User: The target is a head-tail adaptor from Roseicyclus, possibly just one domain of it, and the binder is an 84-residue minibinder.

Target: MSAPEMNRRLALEAPERAADGAGGFSEIWVTRGHVWAAVETRGAGREVDQAARVQLKIMMRAVPQGAGARPDASMRFRDGARVYRIEAVHEGDPLGRTLLCFALEEVGR

Starting binder: GPLTEEELESKVSHLGLRAAREEEGAKEELMEVARSIDDEEKLEDIMAFTLVYILFKMDDEEEGREKKDEVQELFEEALEELRQ

The predicted pose of the binder on its target:
């Protein structure tokens, strides 16, 4: 019997500013680390933005506050070609040992 | 032989979800297994994983929170007994 489906290795990415070579700056995404996680769809339901974006729940073990691989709502997960924009991170248990992240898969990026 | 921590975590989290879904006998079996764990930190870790697993797997989020709280009460009872 295996553990619940924490078998997806996701890259955690954070936005940073980078010089664009023309005297300005652009946003790039920098990998902060990797996490093992379980990913389930939350369902697309009726959506407010018409894009039919896929909502996700992502379960992972908690990482210490301040650690490089600690997710927050400014970051995103990457699973190969797929990108999941983090909307919220909950400590879903009273001890803060497991995280439940809510995310949206970005379409067309 | 005895279950590894990973095997026990998997067993308890599946029982917790079955209990949250009100499957017959699941709450009783969950409580039996929880009471068999004699290490407070291990029981706490397994509780934390199980409660979030319930939230993760249940589609109805309000129901999920309600059932998570019910299952948490079972774990807290076992923890209280262990902490005596």

What is the site like?

Model: Target strands contribute A38 to E40, K57 to M59, R61, T98 and L100, while loops contribute the N-terminus, G92 to L95 and R97. The binder meets this surface mainly through helix 3. All structures and binding effects here are computed, and none has been checked by experiment.

User: What does E61D do, in binder helix 4?

Model: It scores below the starting design. E61 forms a salt bridge with target R42, but the shorter aspartate finds no steady partner. Binder D60 takes over the bridge, apparently without compensating, and binder Q72 loses contact with target P94.

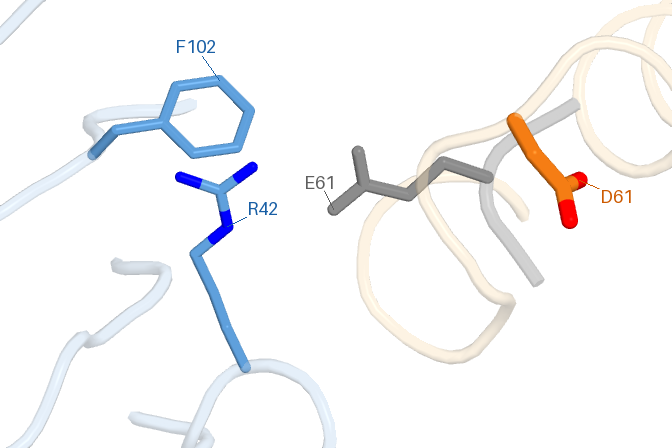
E61D is shown near target R42 and F102, with the old side chain gray, the new one orange and target residues blue. The close-ups each come from a single predicted structure, whose polar contacts are dashed; the description keeps to bonds found in a majority of the models.

User: And E61N?

Model: This variant ranks lower than the start. Uncharged asparagine cannot keep the bridge to target R42. Farther away, binder M47, A48 and Q72 lose their packing against target L95, R97 and P94, respectively.

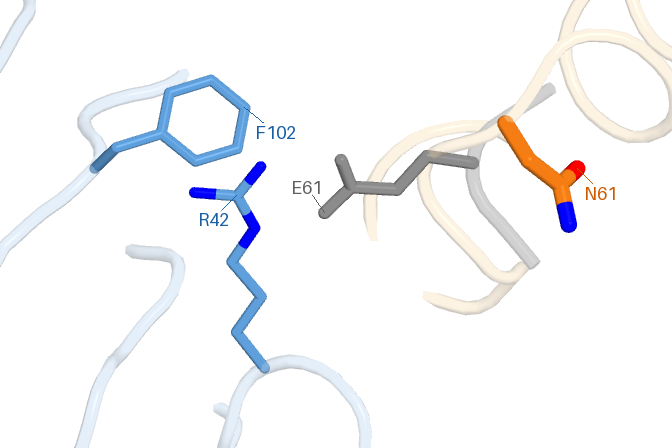
E61N is shown with target R42 and F102.

User: What about E61K?

Model: It is predicted to be strongly deleterious. Lysine makes no steady contact and puts a positive charge where an acid paired with target R42. The three substitutions suggest that both glutamate's charge and its reach matter, so the start remains the baseline.

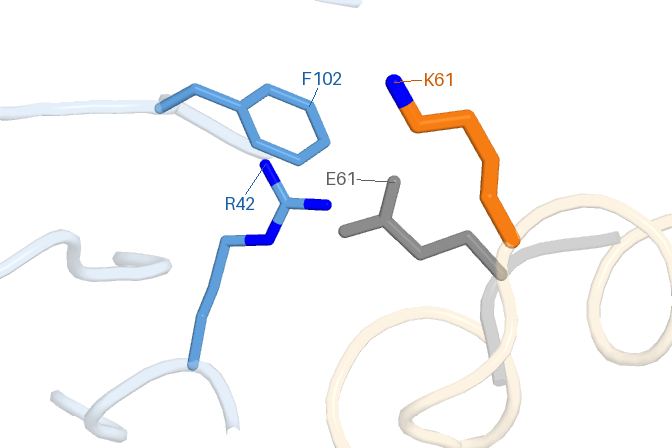
E61K appears beside target R42 and F102.

User: How does E44K fare, in helix 3?

Model: It scores above the start and becomes the baseline. E44 packs against target L95 and forms a salt bridge with target R97. Lysine lies against both, despite bringing like charges together. Its long aliphatic stem may help, but the contacts do not fully explain the gain.

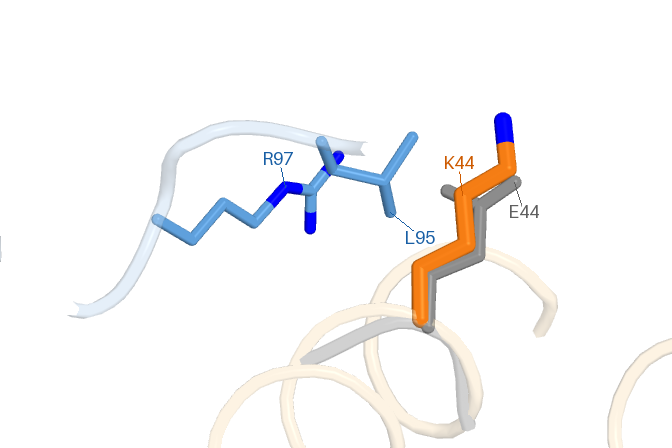
E44K is drawn with target L95 and R97.

User: What happens with V52A, in the same helix?

Model: It is expected to be a stronger binder, so the baseline is now E44K/V52A. Valine touches target M59, G92, D93 and T98. Alanine keeps all but D93 and gains a backbone-to-backbone hydrogen bond with G92, although binder Q72 loses target P94. The smaller side chain probably lets the helix settle closer.

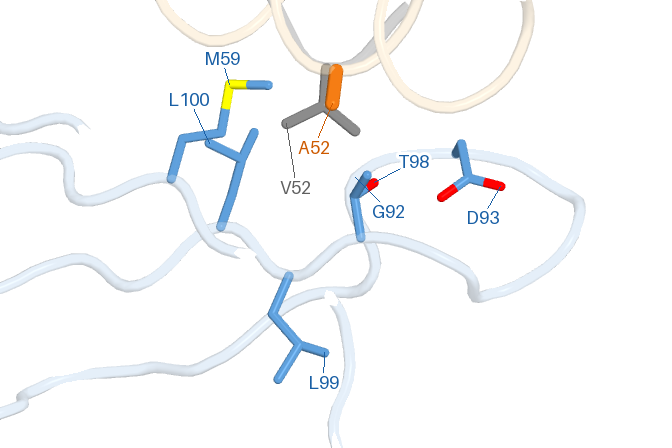
V52A is shown among target M59, G92, D93, T98, L99 and L100.

User: And A52W?

Model: It ranks far lower than the baseline. Tryptophan adds contacts with target P4, M6 and M60 and a hydrogen bond to the L99 backbone, but the G92 hydrogen bond disappears. Binder K44 also loses target R97, and binder Y53 loses target M59. Despite touching more residues, the bulky ring probably disturbs how the helix sits.

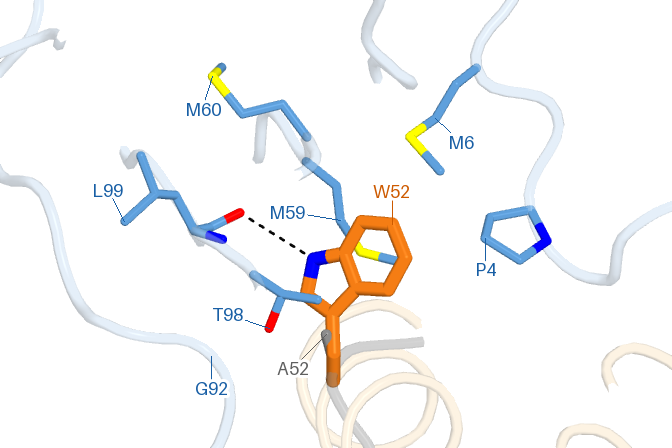
A52W is shown among target P4, M6, M59, M60, G92, T98 and L99.

User: What does D45N do, also in helix 3?

Model: It is predicted to be neutral, and the baseline stays. Aspartate's packing and salt bridge with target R97 give way to a hydrogen bond, while binder K44 moves away from that arginine. An uncharged polar partner seems sufficient here.

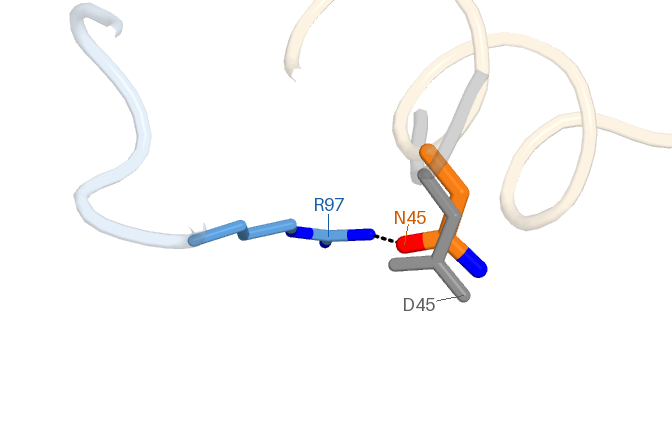
D45N appears beside target R97.

User: How about D59T, in the loop after helix 3?

Model: It scores level with the baseline. Aspartate has no steady target contact, whereas threonine rests against target R42, evidently adding too little to matter.

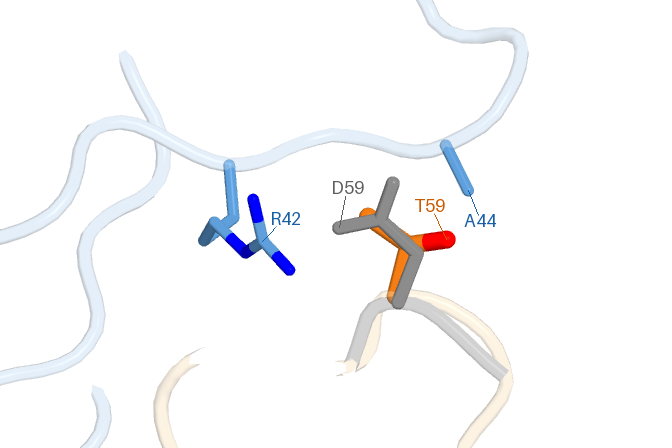
D59T is drawn with target R42 and A44.

User: What is the effect of D45E?

Model: The ranking is essentially unchanged. The longer acid forms salt bridges with both target R97 and R61, while binder K44 loses its R97 contact. The extra bridge brings no net predicted benefit.

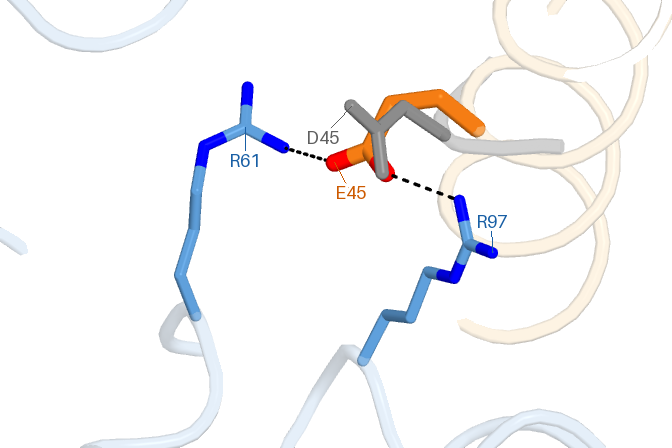
E45 from the D45E mutation is shown with target R61 and R97.

User: And E9Q, in helix 1?

Model: This mutation is predicted to be neutral. The salt bridge to target R61 disappears, and glutamine only grazes target A3. Binder S10 gains contact with target P4, while binder K44 loses target R97. The R61 bridge looks dispensable.

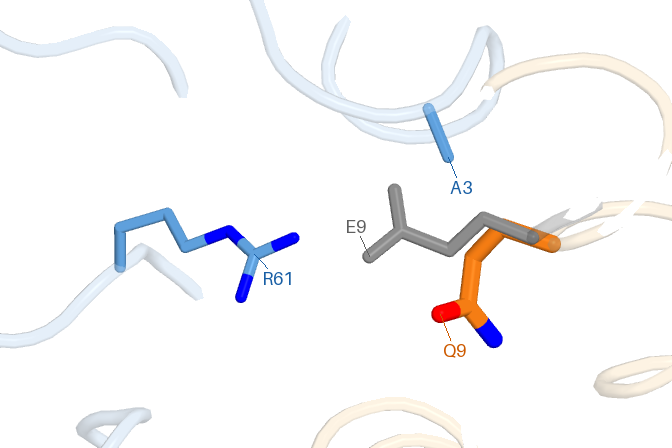
E9Q is shown near target A3 and R61.

User: What about E73D, in helix 4?

Model: It ranks alongside the baseline. Neither acid makes steady contact with the target, so shortening the side chain presumably leaves the interface alone.

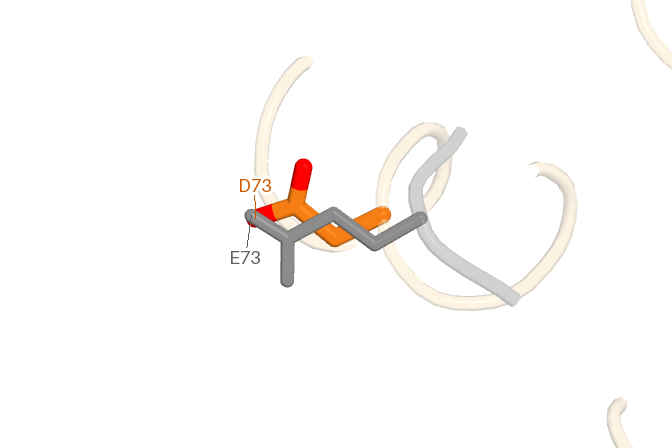
E73D is shown with no target residue close enough to draw.

User: How does F56N fare, near the end of helix 3?

Model: It scores about the same as the baseline. Phenylalanine spreads across target A38, V39, E40, K57, I58, M59 and L100. Asparagine keeps the packing with E40, M59 and L100 and adds a backbone hydrogen bond with target K57. Binder E6 and E61 also gain contacts with target P4 and R42, respectively. Together these may offset the lost ring.

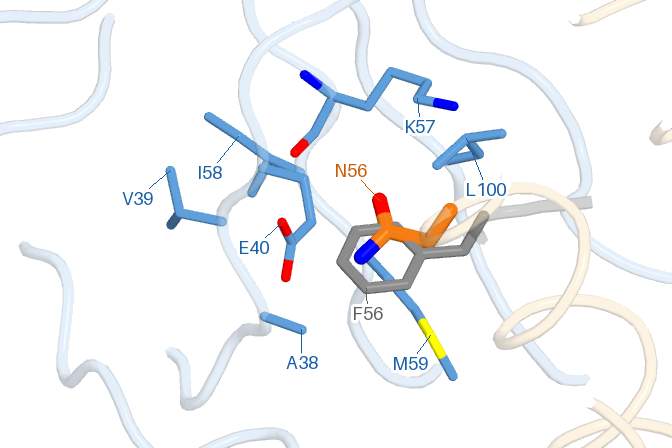
F56N is shown against target A38, V39, E40, K57, I58, M59 and L100.

User: And D59S?

Model: No real change in binding is expected. Like aspartate, serine has no steady target partner, which fits a tolerant loop position.

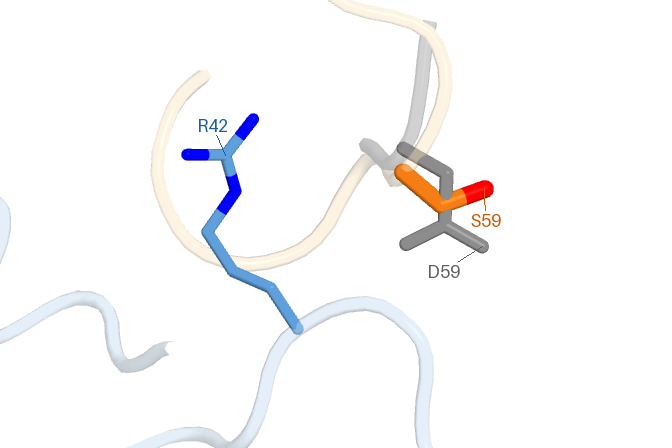
D59S appears near target R42.

User: What happens with K57L, at the end of binder helix 3?

Model: It ranks about equal to the baseline. Lysine both packs against target E40 and forms a salt bridge with it. Leucine keeps only the packing, suggesting that the charge pair contributes little overall.

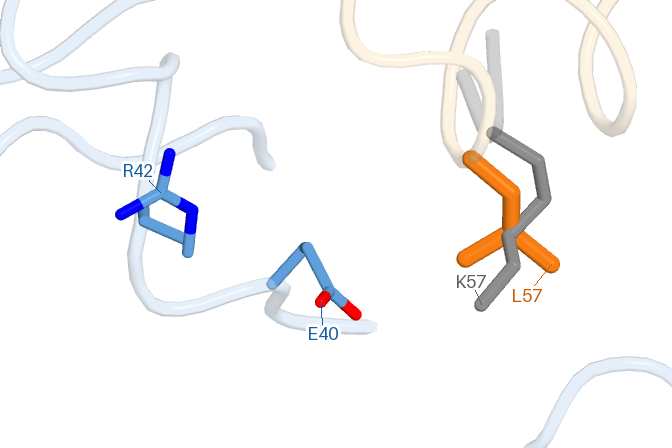
Binder K57L is drawn with target E40 and R42.

User: What does D45F do?

Model: It is expected to be a weaker binder than the baseline. Phenylalanine leans on target R61 and abandons R97, while binder K44 and Y53 lose target R97 and M59, respectively. Since aspartate, asparagine and glutamate all serve, the likely problem is a bulky ring that offers R97 no polar partner.

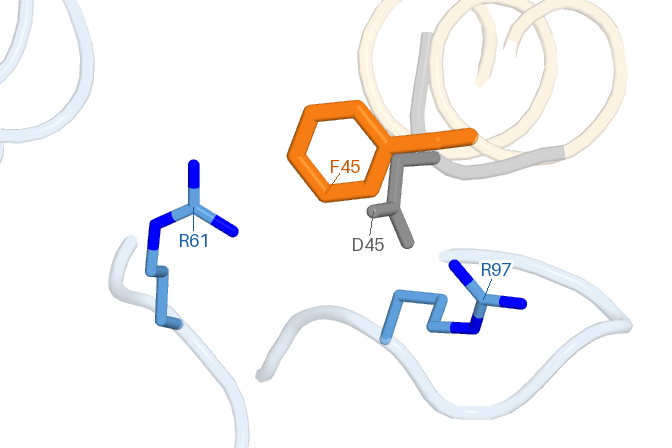
D45F is shown with target R61 and R97.

User: How about E9S?

Model: It scores on a par with the baseline. Serine gives up the bridge to target R61 and makes no steady contact, while binder F49 shifts from target M59 to T98. As with glutamine, losing the charge appears tolerable.

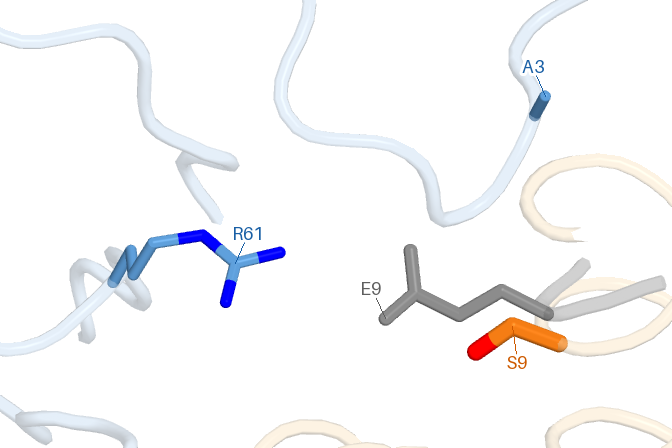
E9S is drawn near target A3 and R61.

User: Which design is best overall?

Model: E44K/V52A, which ranks far higher than the start and has a confidently predicted interface.

Its sequence is: GPLTEEELESKVSHLGLRAAREEEGAKEELMEVARSIDDEEKLKDIMAFTLAYILFKMDDEEEGREKKDEVQELFEEALEELRQ

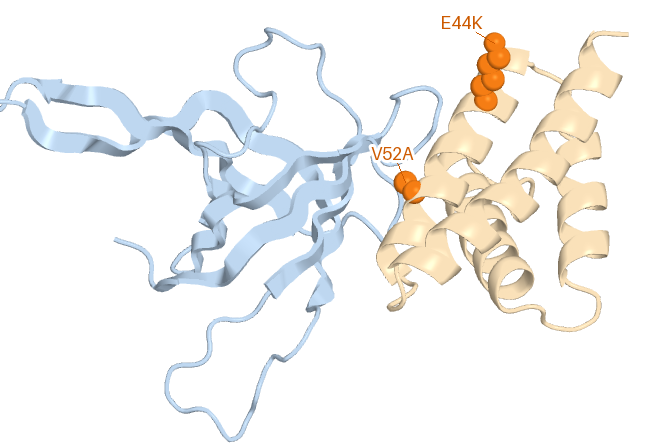
The whole final complex shows the target in pale blue, the binder in pale orange and the side chains that differ from the start as orange spheres.

User: What does this target want from a binder?

Model: The predictions favor a helix lying close against target M59 and the G92 to T98 stretch. On the binder, that means a small residue at 52, with alanine ahead of valine, lysine over glutamate at 44, and a polar partner for target R97 at 45. Glutamate is preferred at 61, although its bridge to target R42 is not a steady feature of the final model.

Binder M47, A48, F49, L51 and Y53 supply nonpolar packing, and L55 and M58 make backbone hydrogen bonds with target K57, but none is tested by mutation. Binder positions 9, 56, 57, 59 and 73 tolerate the substitutions tried. The predictions argue against bulky aromatics at 45 and 52, and against shortening, neutralizing or especially reversing the charge of binder E61.